# Side-chain swaps in a minibinder against a HigA-family antidote protein

Target, a bacterial addiction module antidote protein of the HigA family: MTHTHPGGTIKDACLDELGLNVTDGAKVLGVTRNTLSRIVNGHSGISADMAIRLEKAGWSNADMWLRLQAAYDLAQARLHEDEIHVERYELA

Starting binder, 64 residues: PRARYRTPSYRRAFRKAREYADYEDRHGRPPPSDLDDFSRDELDRFLLFYDIFSQFARARRRAR

Computed backbone of the complex, before any changes:
């Protein structure tokens, strides 16, 4: 069960489709090239600010990007879930 | 490195979304659904791709 980092989707579905390199995409989104490069290469996640920038650019909507990011984050956390120790809370 | 790996499920969602967006652009409506066997994750990814490709198609029509 493999989850693709959502930053790669920005490249595949937006940058490549529009013929934009990372430098061009960063200008559209109003961020530095390094900021976008880290996201596209999977070294940083999609923040709420970035999700809004993607939406303003006309690249889907912010909640769709954040749902994809949340699913990825949960999958990564489950790789270590046996280190997370919580007992079920019992109601009277 | 692994962030760039694309599963068959990812690729199927990408192709299907382009197919749907292209059909909608030509016919003014989406095609009949054929997504019954998509998992929850595959469907979510399809919807993102479809939304993006539909927005691009609308933008291209405005430019004409």

The site spans the target's N-terminal loop around Thr4, a helical stretch from Gly8 to Leu18, the Gly58–Asn61 loop and a helix bearing Met64, Trp65 and Leu68. The binder meets it with an N-terminal loop, a first helix carrying Tyr10, Phe14 and Arg18, and a second helix carrying Leu48, Ile52, Phe53 and Phe56.

None of these binders has been made or assayed, and all structures and binding outcomes are computed. Each design applies its swaps to the reference, the best design so far, which is initially the starting binder.

## Arg4Lys, Arg6Asp, Phe56Leu

With Arg4Lys, Arg6Asp and Phe56Leu, the design ranks lower than the reference. In the binder's loop, Arg6 forms a salt bridge with target Asp12, whereas Asp6 brings a like charge and holds no contact. Position 4 contributes little either way. Leu56 keeps target Glu17 and Leu18 but loses Cys14 and Trp59. The broken salt bridge is a plausible cause, though it is not isolated.

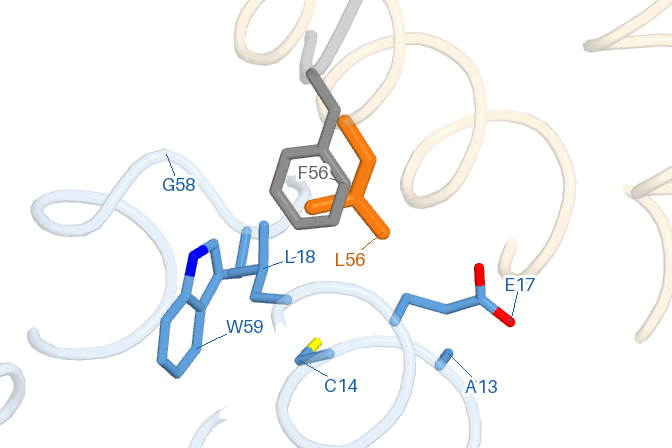
Phe56Leu near target Cys14, Glu17, Leu18 and Trp59, with the old side chain gray, the new one orange and target residues blue. Each close-up shows one of several predicted models, with close polar atoms joined by dashes; some don't hold up in repeat predictions, and the text doesn't count them.

## Tyr5Arg, Phe53Tyr, Gln55His

Tyr5Arg, Phe53Tyr and Gln55His give a far poorer predicted binder. In the reference, the binder's Tyr5 backbone hydrogen-bonds to target Thr4, Phe53 lies against target Ala13 and Glu17, and Gln55 skims the target's Gly58–Ser60 loop. The variant cannot be placed reliably, so no new contacts explain the drop.

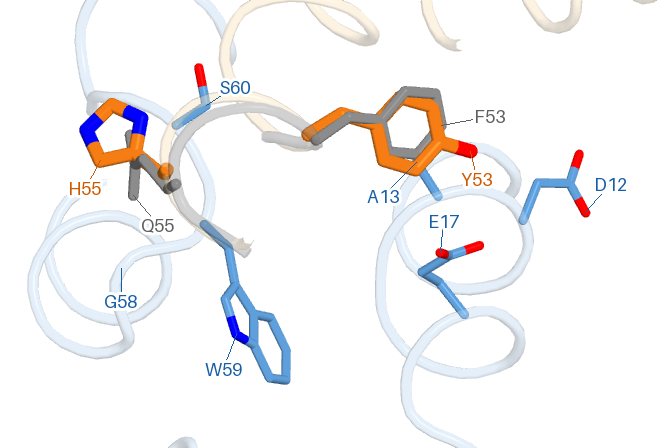
Phe53Tyr and Gln55His near target Ala13, Glu17 and Gly58–Ser60.

## Ser9Ala, Arg45Leu, Phe49Leu

The design carrying Ser9Ala, Arg45Leu and Phe49Leu ranks far higher and becomes the reference. On the second helix, Leu45 takes over Arg45's contact with target Leu68, a better chemical match for that hydrocarbon side chain. Leu49 only grazes target Thr9 and Ala13, where Phe49 was packed, and position 9 has no lasting contact before or after.

Nearby, binder Leu48 adds target Ser60 and Leu68 to its contacts with Met64 and Trp65. Binder Thr7 gains a backbone hydrogen bond to target Thr4, while Tyr10 loses its bond to target Thr9. The second helix may seat better with less charge and bulk, but no swap can be credited alone.

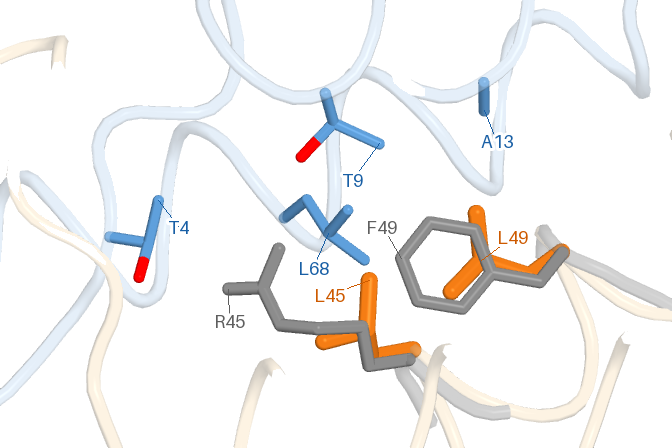
Arg45Leu and Phe49Leu near target Thr9, Ala13 and Leu68.

## Ala3Phe, Arg4Ala, Thr7Pro

Ala3Phe, Arg4Ala and Thr7Pro, all in the binder's loop, leave the ranking about level, and the reference stays. Phe3 touches target Asn41 as Ala3 does, and position 4 remains free. Pro7, which has no backbone NH, rests on target Thr2, giving up Thr7's contact with His3 and its backbone bond to Thr4. That bond appears dispensable.

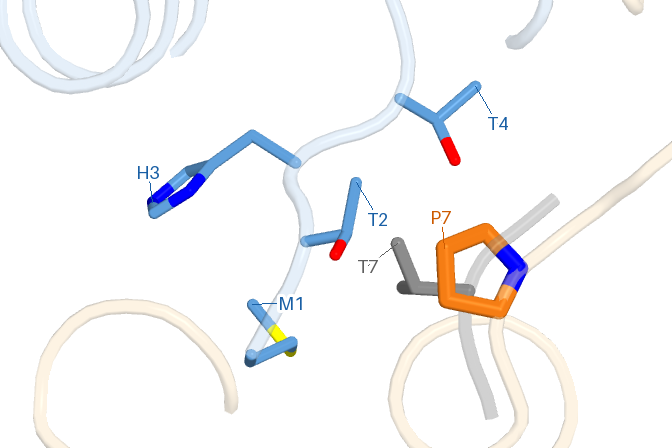
Thr7Pro beside target Met1 to Thr4.

## Arg6Glu, Tyr10Phe, Leu45Phe

Combining Arg6Glu, Tyr10Phe and Leu45Phe makes a much poorer predicted binder. The pose shifts, and both the salt bridge from Arg6 and the hydrogen bond from Tyr10 to target Asp12 disappear. Glu6 moves to target Thr2, and Phe10 to Met1 and His3. Phe45 keeps target Leu68 and adds Thr9, which probably cannot compensate for leaving the Asp12 carboxylate without these partners.

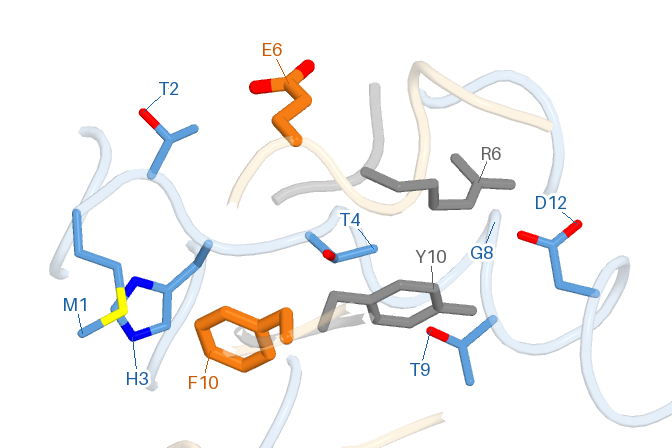
Tyr10Phe and Arg6Glu near target Met1 to Thr4, Thr9 and Asp12.

## Tyr10Leu, Phe14Met, Phe53Leu

After Tyr10Leu, Phe14Met and Phe53Leu, the design ranks far lower. Leu10 still contacts target Thr4 and Thr9 but cannot hydrogen-bond to Asp12. Met14 covers target Asp12 and Ala13 as Phe14 does, while Leu53 keeps Glu17 and loses Ala13. Both the missing hydroxyl and the loss of broad aromatic faces may contribute.

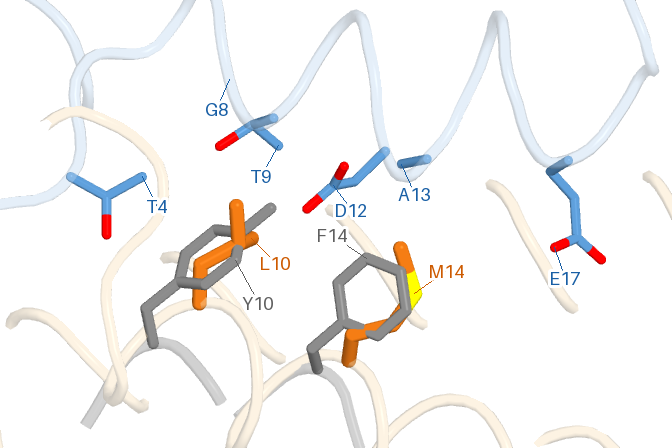
Tyr10Leu and Phe14Met near target Thr4, Thr9, Asp12 and Ala13.

## Tyr5Arg, Thr7Ser, Phe14Tyr

Tyr5Arg, Thr7Ser and Phe14Tyr produce a comparable predicted binder and are not carried forward. Tyr14 preserves the ring's packing and adds hydrogen bonds to target Glu17 and the Asp12 backbone. Meanwhile, Arg5 loses target Met1, Ser7 only brushes the target's N-terminal loop, and binder Phe56 leaves target Cys14 and Glu17. Gains and losses may cancel. Arg5 is tolerated here, which points toward Phe53Tyr or Gln55His in its earlier design.

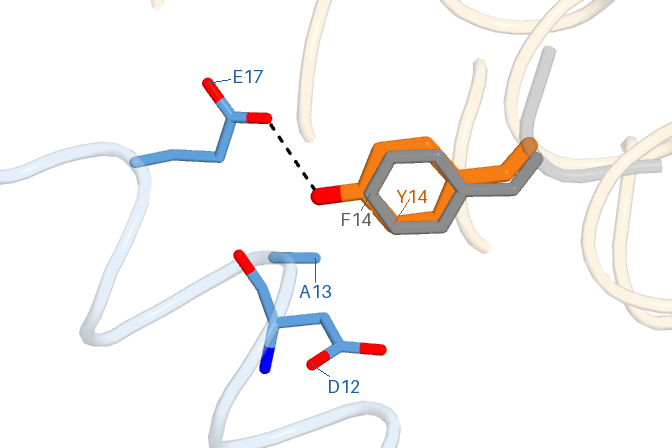
Phe14Tyr beside target Asp12, Ala13 and Glu17.

## Arg4Thr, Tyr5Phe, Leu48Met

With Arg4Thr, Tyr5Phe and Leu48Met, the ranking hardly moves, and the reference is kept. Met48 reaches the same target residues as Leu48, namely Ser60, Met64, Trp65 and Leu68, as suits a long nonpolar side chain. In the binder's loop, the new Thr4 makes backbone hydrogen bonds to target Thr4, His5 and Tyr72, and Phe5 moves from target Met1 to His5, Gly8, Asn41 and Gly42. These additions bring no net gain, perhaps because binder Ile52 loses target Trp59 and Trp65.

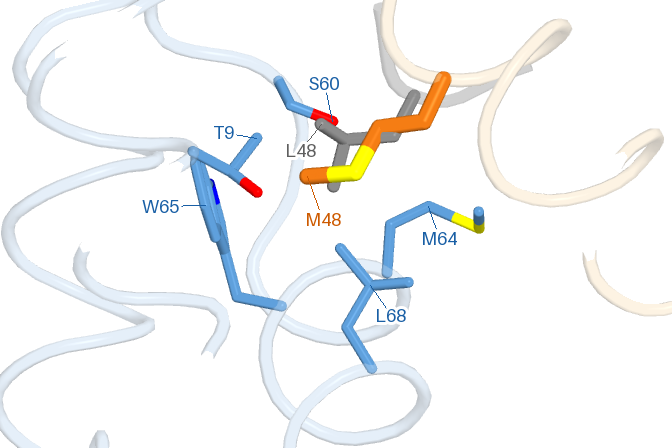
Leu48Met among target Ser60, Met64, Trp65 and Leu68.

## Arg2Ser, Ala3Phe, Phe56Ile

The Arg2Ser, Ala3Phe and Phe56Ile design ranks about the same as the reference and does not replace it. Ser2 loses target Met1, while Phe3 extends beyond target Asn41 to His5 and Gly42. Ile56 retains target Glu17 and Leu18 without Cys14 or Trp59, just as Leu56 does. A ring therefore seems optional here, strengthening the suspicion that Arg6Asp accounts for the first design's decline.

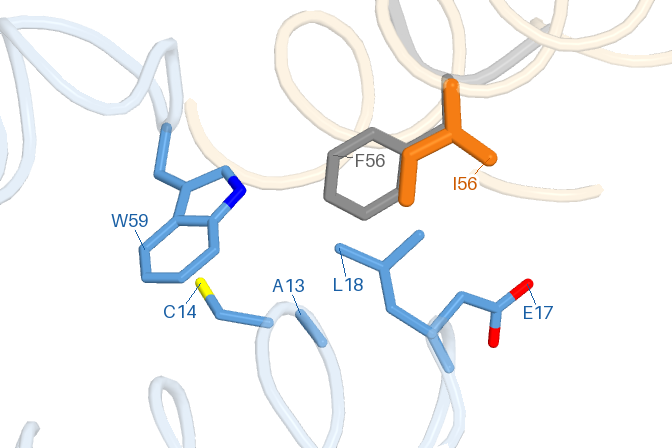
Phe56Ile near target Cys14, Glu17, Leu18 and Trp59.

## Tyr10Phe, Leu48Thr, Asp51Glu

Tyr10Phe, Leu48Thr and Asp51Glu send the design far down the ranking. Phe10 stays against target Thr4 and Thr9 and touches Asp12, but lacks the hydroxyl to bond with it. Short, polar Thr48 keeps only target Leu68, losing Ser60, Met64 and Trp65. Glu51 reaches target Ser60 and Met64 where Asp51 has only glancing contact, apparently too little to offset these losses.

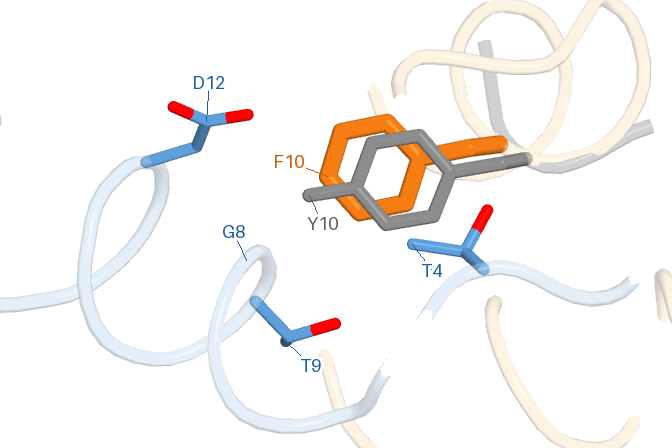
Tyr10Phe near target Thr4, Thr9 and Asp12.

## Arg2His, Tyr10Gly, Gln55Asn

Swapping in Arg2His, Tyr10Gly and Gln55Asn yields a far poorer predicted binder. Gly10 forfeits the packing on target Thr9 and the bond to Asp12, and scarcely reaches Thr4. Glycine also tends to destabilize helices, making this swap the likeliest cause. His2 exchanges target Met1 for a faint contact with Asn41, and Asn55 gains a hydrogen bond to the target's Gly58 backbone.

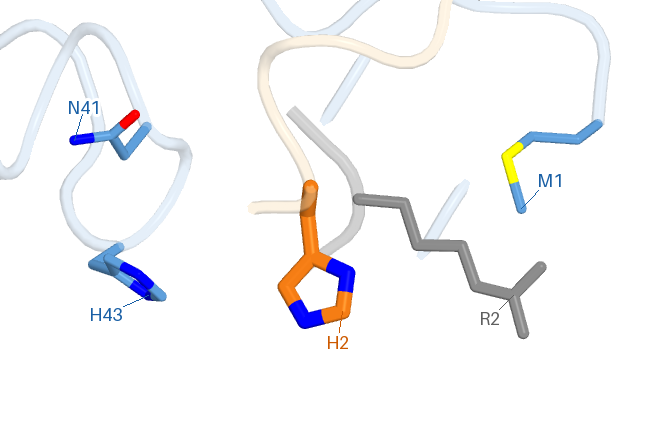
Arg2His near target Met1, Asn41 and His43.

## Arg4Glu, Arg6Phe, Asp41Glu

With Arg4Glu, Arg6Phe and Asp41Glu, the design is a poorer predicted binder. Phe6 lies against target Thr4, Gly8 and Asp12 but cannot form a salt bridge. On the second helix, Glu41 touches target His3 without Asp41's hydrogen bond, and position 4 stays out of contact. Plain packing seems an inadequate substitute for these polar pairings.

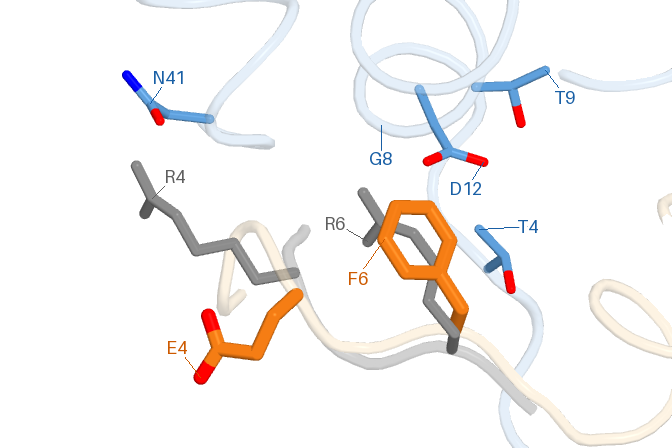
Arg6Phe and Arg4Glu near target Thr4, Gly8, Asp12 and Asn41.

## Phe14Trp, Asp41Glu, Phe53Leu

Phe14Trp, Asp41Glu and Phe53Leu together rank below the reference. The larger Trp14 adds target Glu17 to Asp12 and Ala13. However, Glu41 again lacks the bond to target His3, Leu53 again loses target Ala13, and binder Phe56 leaves target Cys14. Those losses may outweigh the larger ring, whose own effect is unresolved.

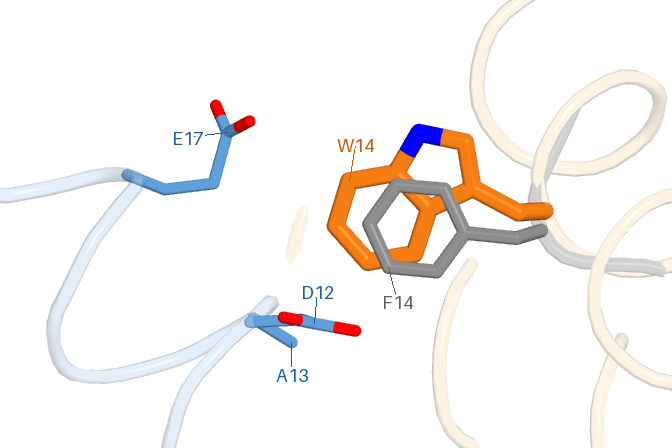
Phe14Trp beside target Asp12, Ala13 and Glu17.

## Pro1Ser, Thr7Pro, Phe56Met

Pro1Ser, Thr7Pro and Phe56Met make a better predicted binder, which becomes the reference. Ser1 gives up target His43, and Pro7 again trades target His3 and Thr4 for Thr2. Met56 contacts target Glu17 and Leu18 but not Cys14 or Trp59. The contacts do not explain the gain. Flexible methionine might fit more comfortably, or proline might stiffen the loop, although Thr7Pro brings no improvement in its earlier combination.

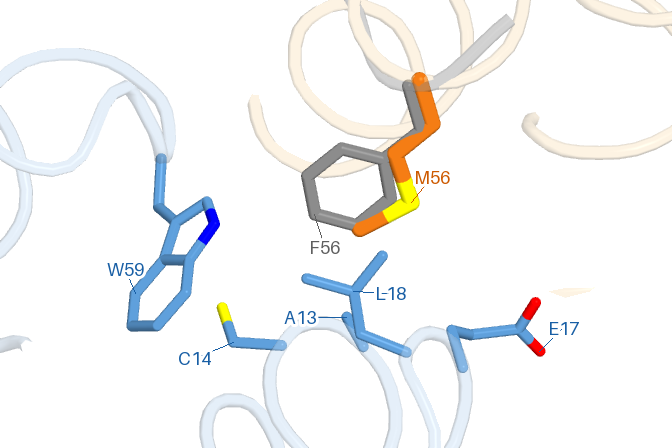
Phe56Met near target Cys14, Glu17, Leu18 and Trp59.

## Arg6Asn, Leu48Val, Phe53Asn

The design with Arg6Asn, Leu48Val and Phe53Asn ranks far lower. It adopts a different pose, in which neutral Asn6 has no partner in place of target Asp12. Val48 touches target Met64, Arg67 and Leu68 but loses Ser60 and Trp65. Asn53 leaves target Glu17 and only grazes Ala13. Shortening side chains across the interface probably leaves too little to hold the original arrangement.

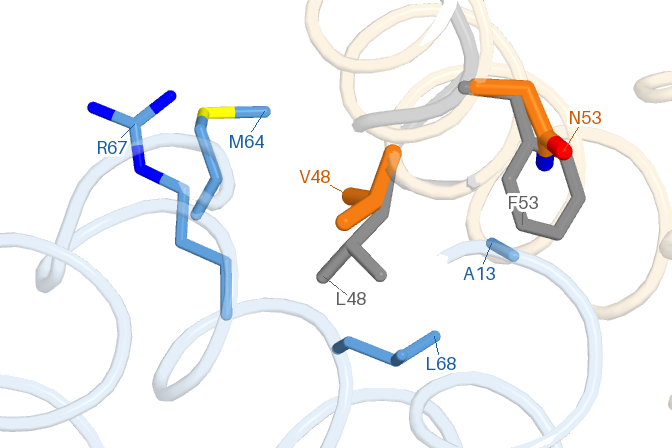
Leu48Val and Phe53Asn near target Ala13, Met64, Arg67 and Leu68, with the old binder laid onto the new pose.

## Arg4Gln, Leu48Lys, Leu49Asn

Arg4Gln, Leu48Lys and Leu49Asn result in a much poorer predicted binder. No dependable pose emerges, so only the old contacts offer clues. Gln4 removes a like charge near target Lys11, which should be harmless. More likely, the trouble comes from putting charged Lys48 at the target's nonpolar Met64, Trp65 and Leu68 patch, with polar Asn49 replacing a leucine that skirts target Thr9 and Ala13.

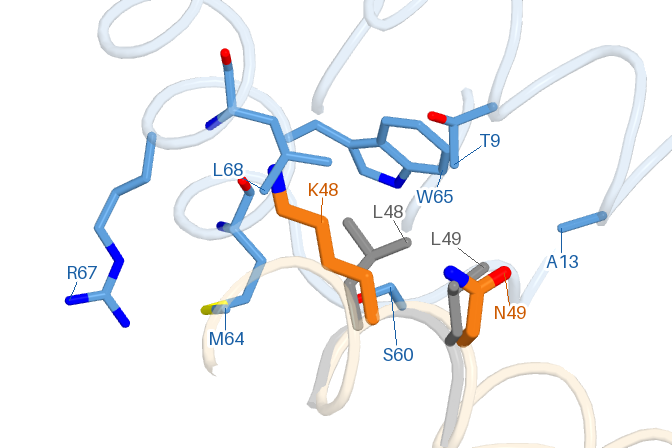
Leu48Lys and Leu49Asn near target Thr9, Ala13, Met64, Trp65 and Leu68, with the variant laid onto the earlier design's pose.

## Arg6Ala, Pro7Ala, Arg18Met

With Arg6Ala, Pro7Ala and Arg18Met, the ranking falls sharply. The salt bridges from Arg6 to target Asp12 and from Arg18 to target Glu17 both vanish, and the pose shifts. Ala6 moves to target Tyr72, Ala75 and Gln76, Ala7 moves from target Thr2 to Thr4, and Met18 has no stable contact. Binder Tyr10 also loses its bond to target Asp12, suggesting that the arginines help align the first helix.

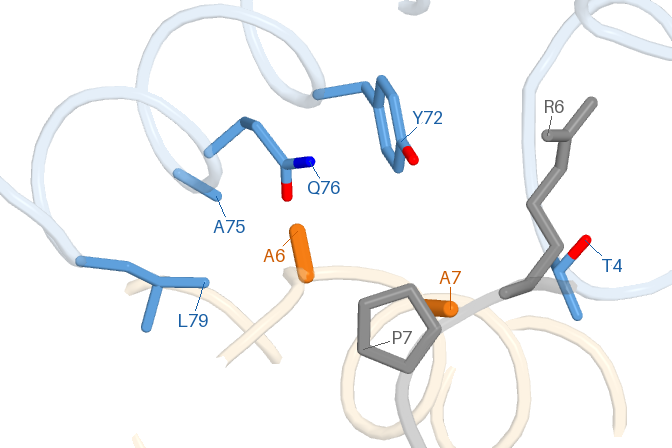
Arg6Ala and Pro7Ala near target Thr4, Tyr72, Ala75 and Gln76, with the old binder laid onto the new pose.

## Phe14Gln, Leu47Ala, Phe53Tyr

Phe14Gln, Leu47Ala and Phe53Tyr give a design that ranks far below the reference. In a shifted pose, Gln14 loses target Ala13 and only brushes Thr4, Thr9 and Asp12. Tyr53 keeps target Ala13 but leaves Glu17 and hydrogen-bonds to Asp12. Ala47 drops a marginal contact with target Met64. Added polarity around target Ala13 may disturb the packing that both phenylalanines provide.

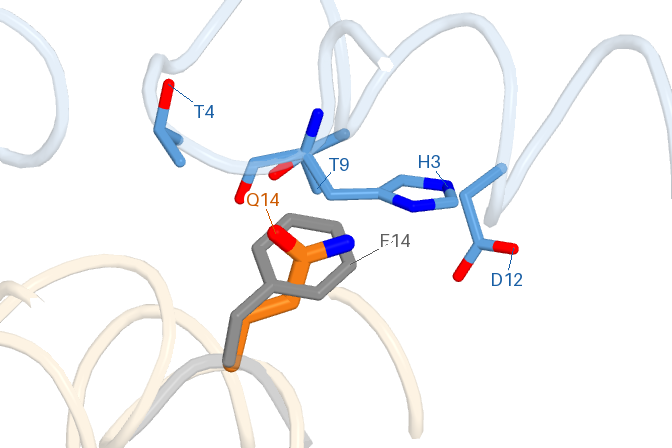
Phe14Gln near target Thr4, Thr9 and Asp12, with the old binder laid onto the new pose.

## What the predictions favor

The best design carries Ser9Ala, Arg45Leu and Phe49Leu, followed by Pro1Ser, Thr7Pro and Phe56Met. It is a far better predicted binder than the start, with a confidently modelled interface.

Final binder: SRARYRPPAYRRAFRKAREYADYEDRHGRPPPSDLDDFSRDELDLFLLLYDIFSQMARARRRAR

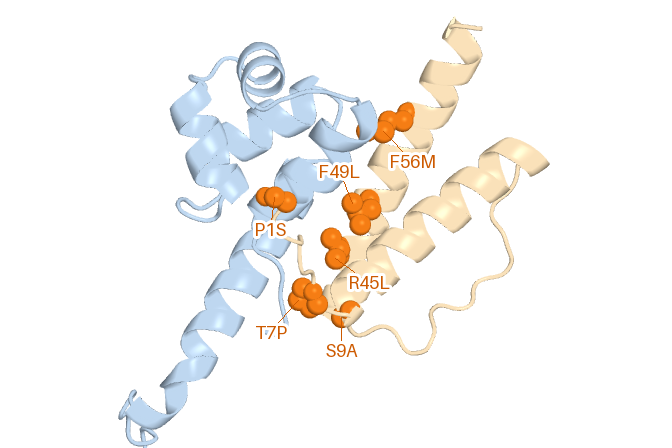
The whole final complex, with the target pale blue, the binder pale orange and side chains that differ from the start as orange spheres.

Because swaps come in groups, the preferences at single positions are inferences. The predictions favor a positive charge at binder position 6 and tyrosine at 10, both directed at target Asp12. Every design replacing either ranks lower. With thinner evidence, they also favor Arg18 opposite target Glu17 and Asp41 opposite target His3.

The target's Met64, Trp65 and Leu68 patch appears to want a long nonpolar side chain at binder position 48, either leucine or methionine, with leucines at 45 and 49 in the best design. Around target Ala13, the predictions favor phenylalanine at binder position 53 and phenylalanine or tyrosine at 14. Position 56 accepts several nonpolar side chains against target Glu17 and Leu18, with methionine in the best design. The binder's first five residues tolerate considerable change, and extra contacts there bring no clear benefit.

The changes to avoid, according to the predictions, are an acidic or neutral residue at binder position 6, loss of the Tyr10 hydroxyl, a short or charged residue at 48, and a smaller or more polar residue at 53.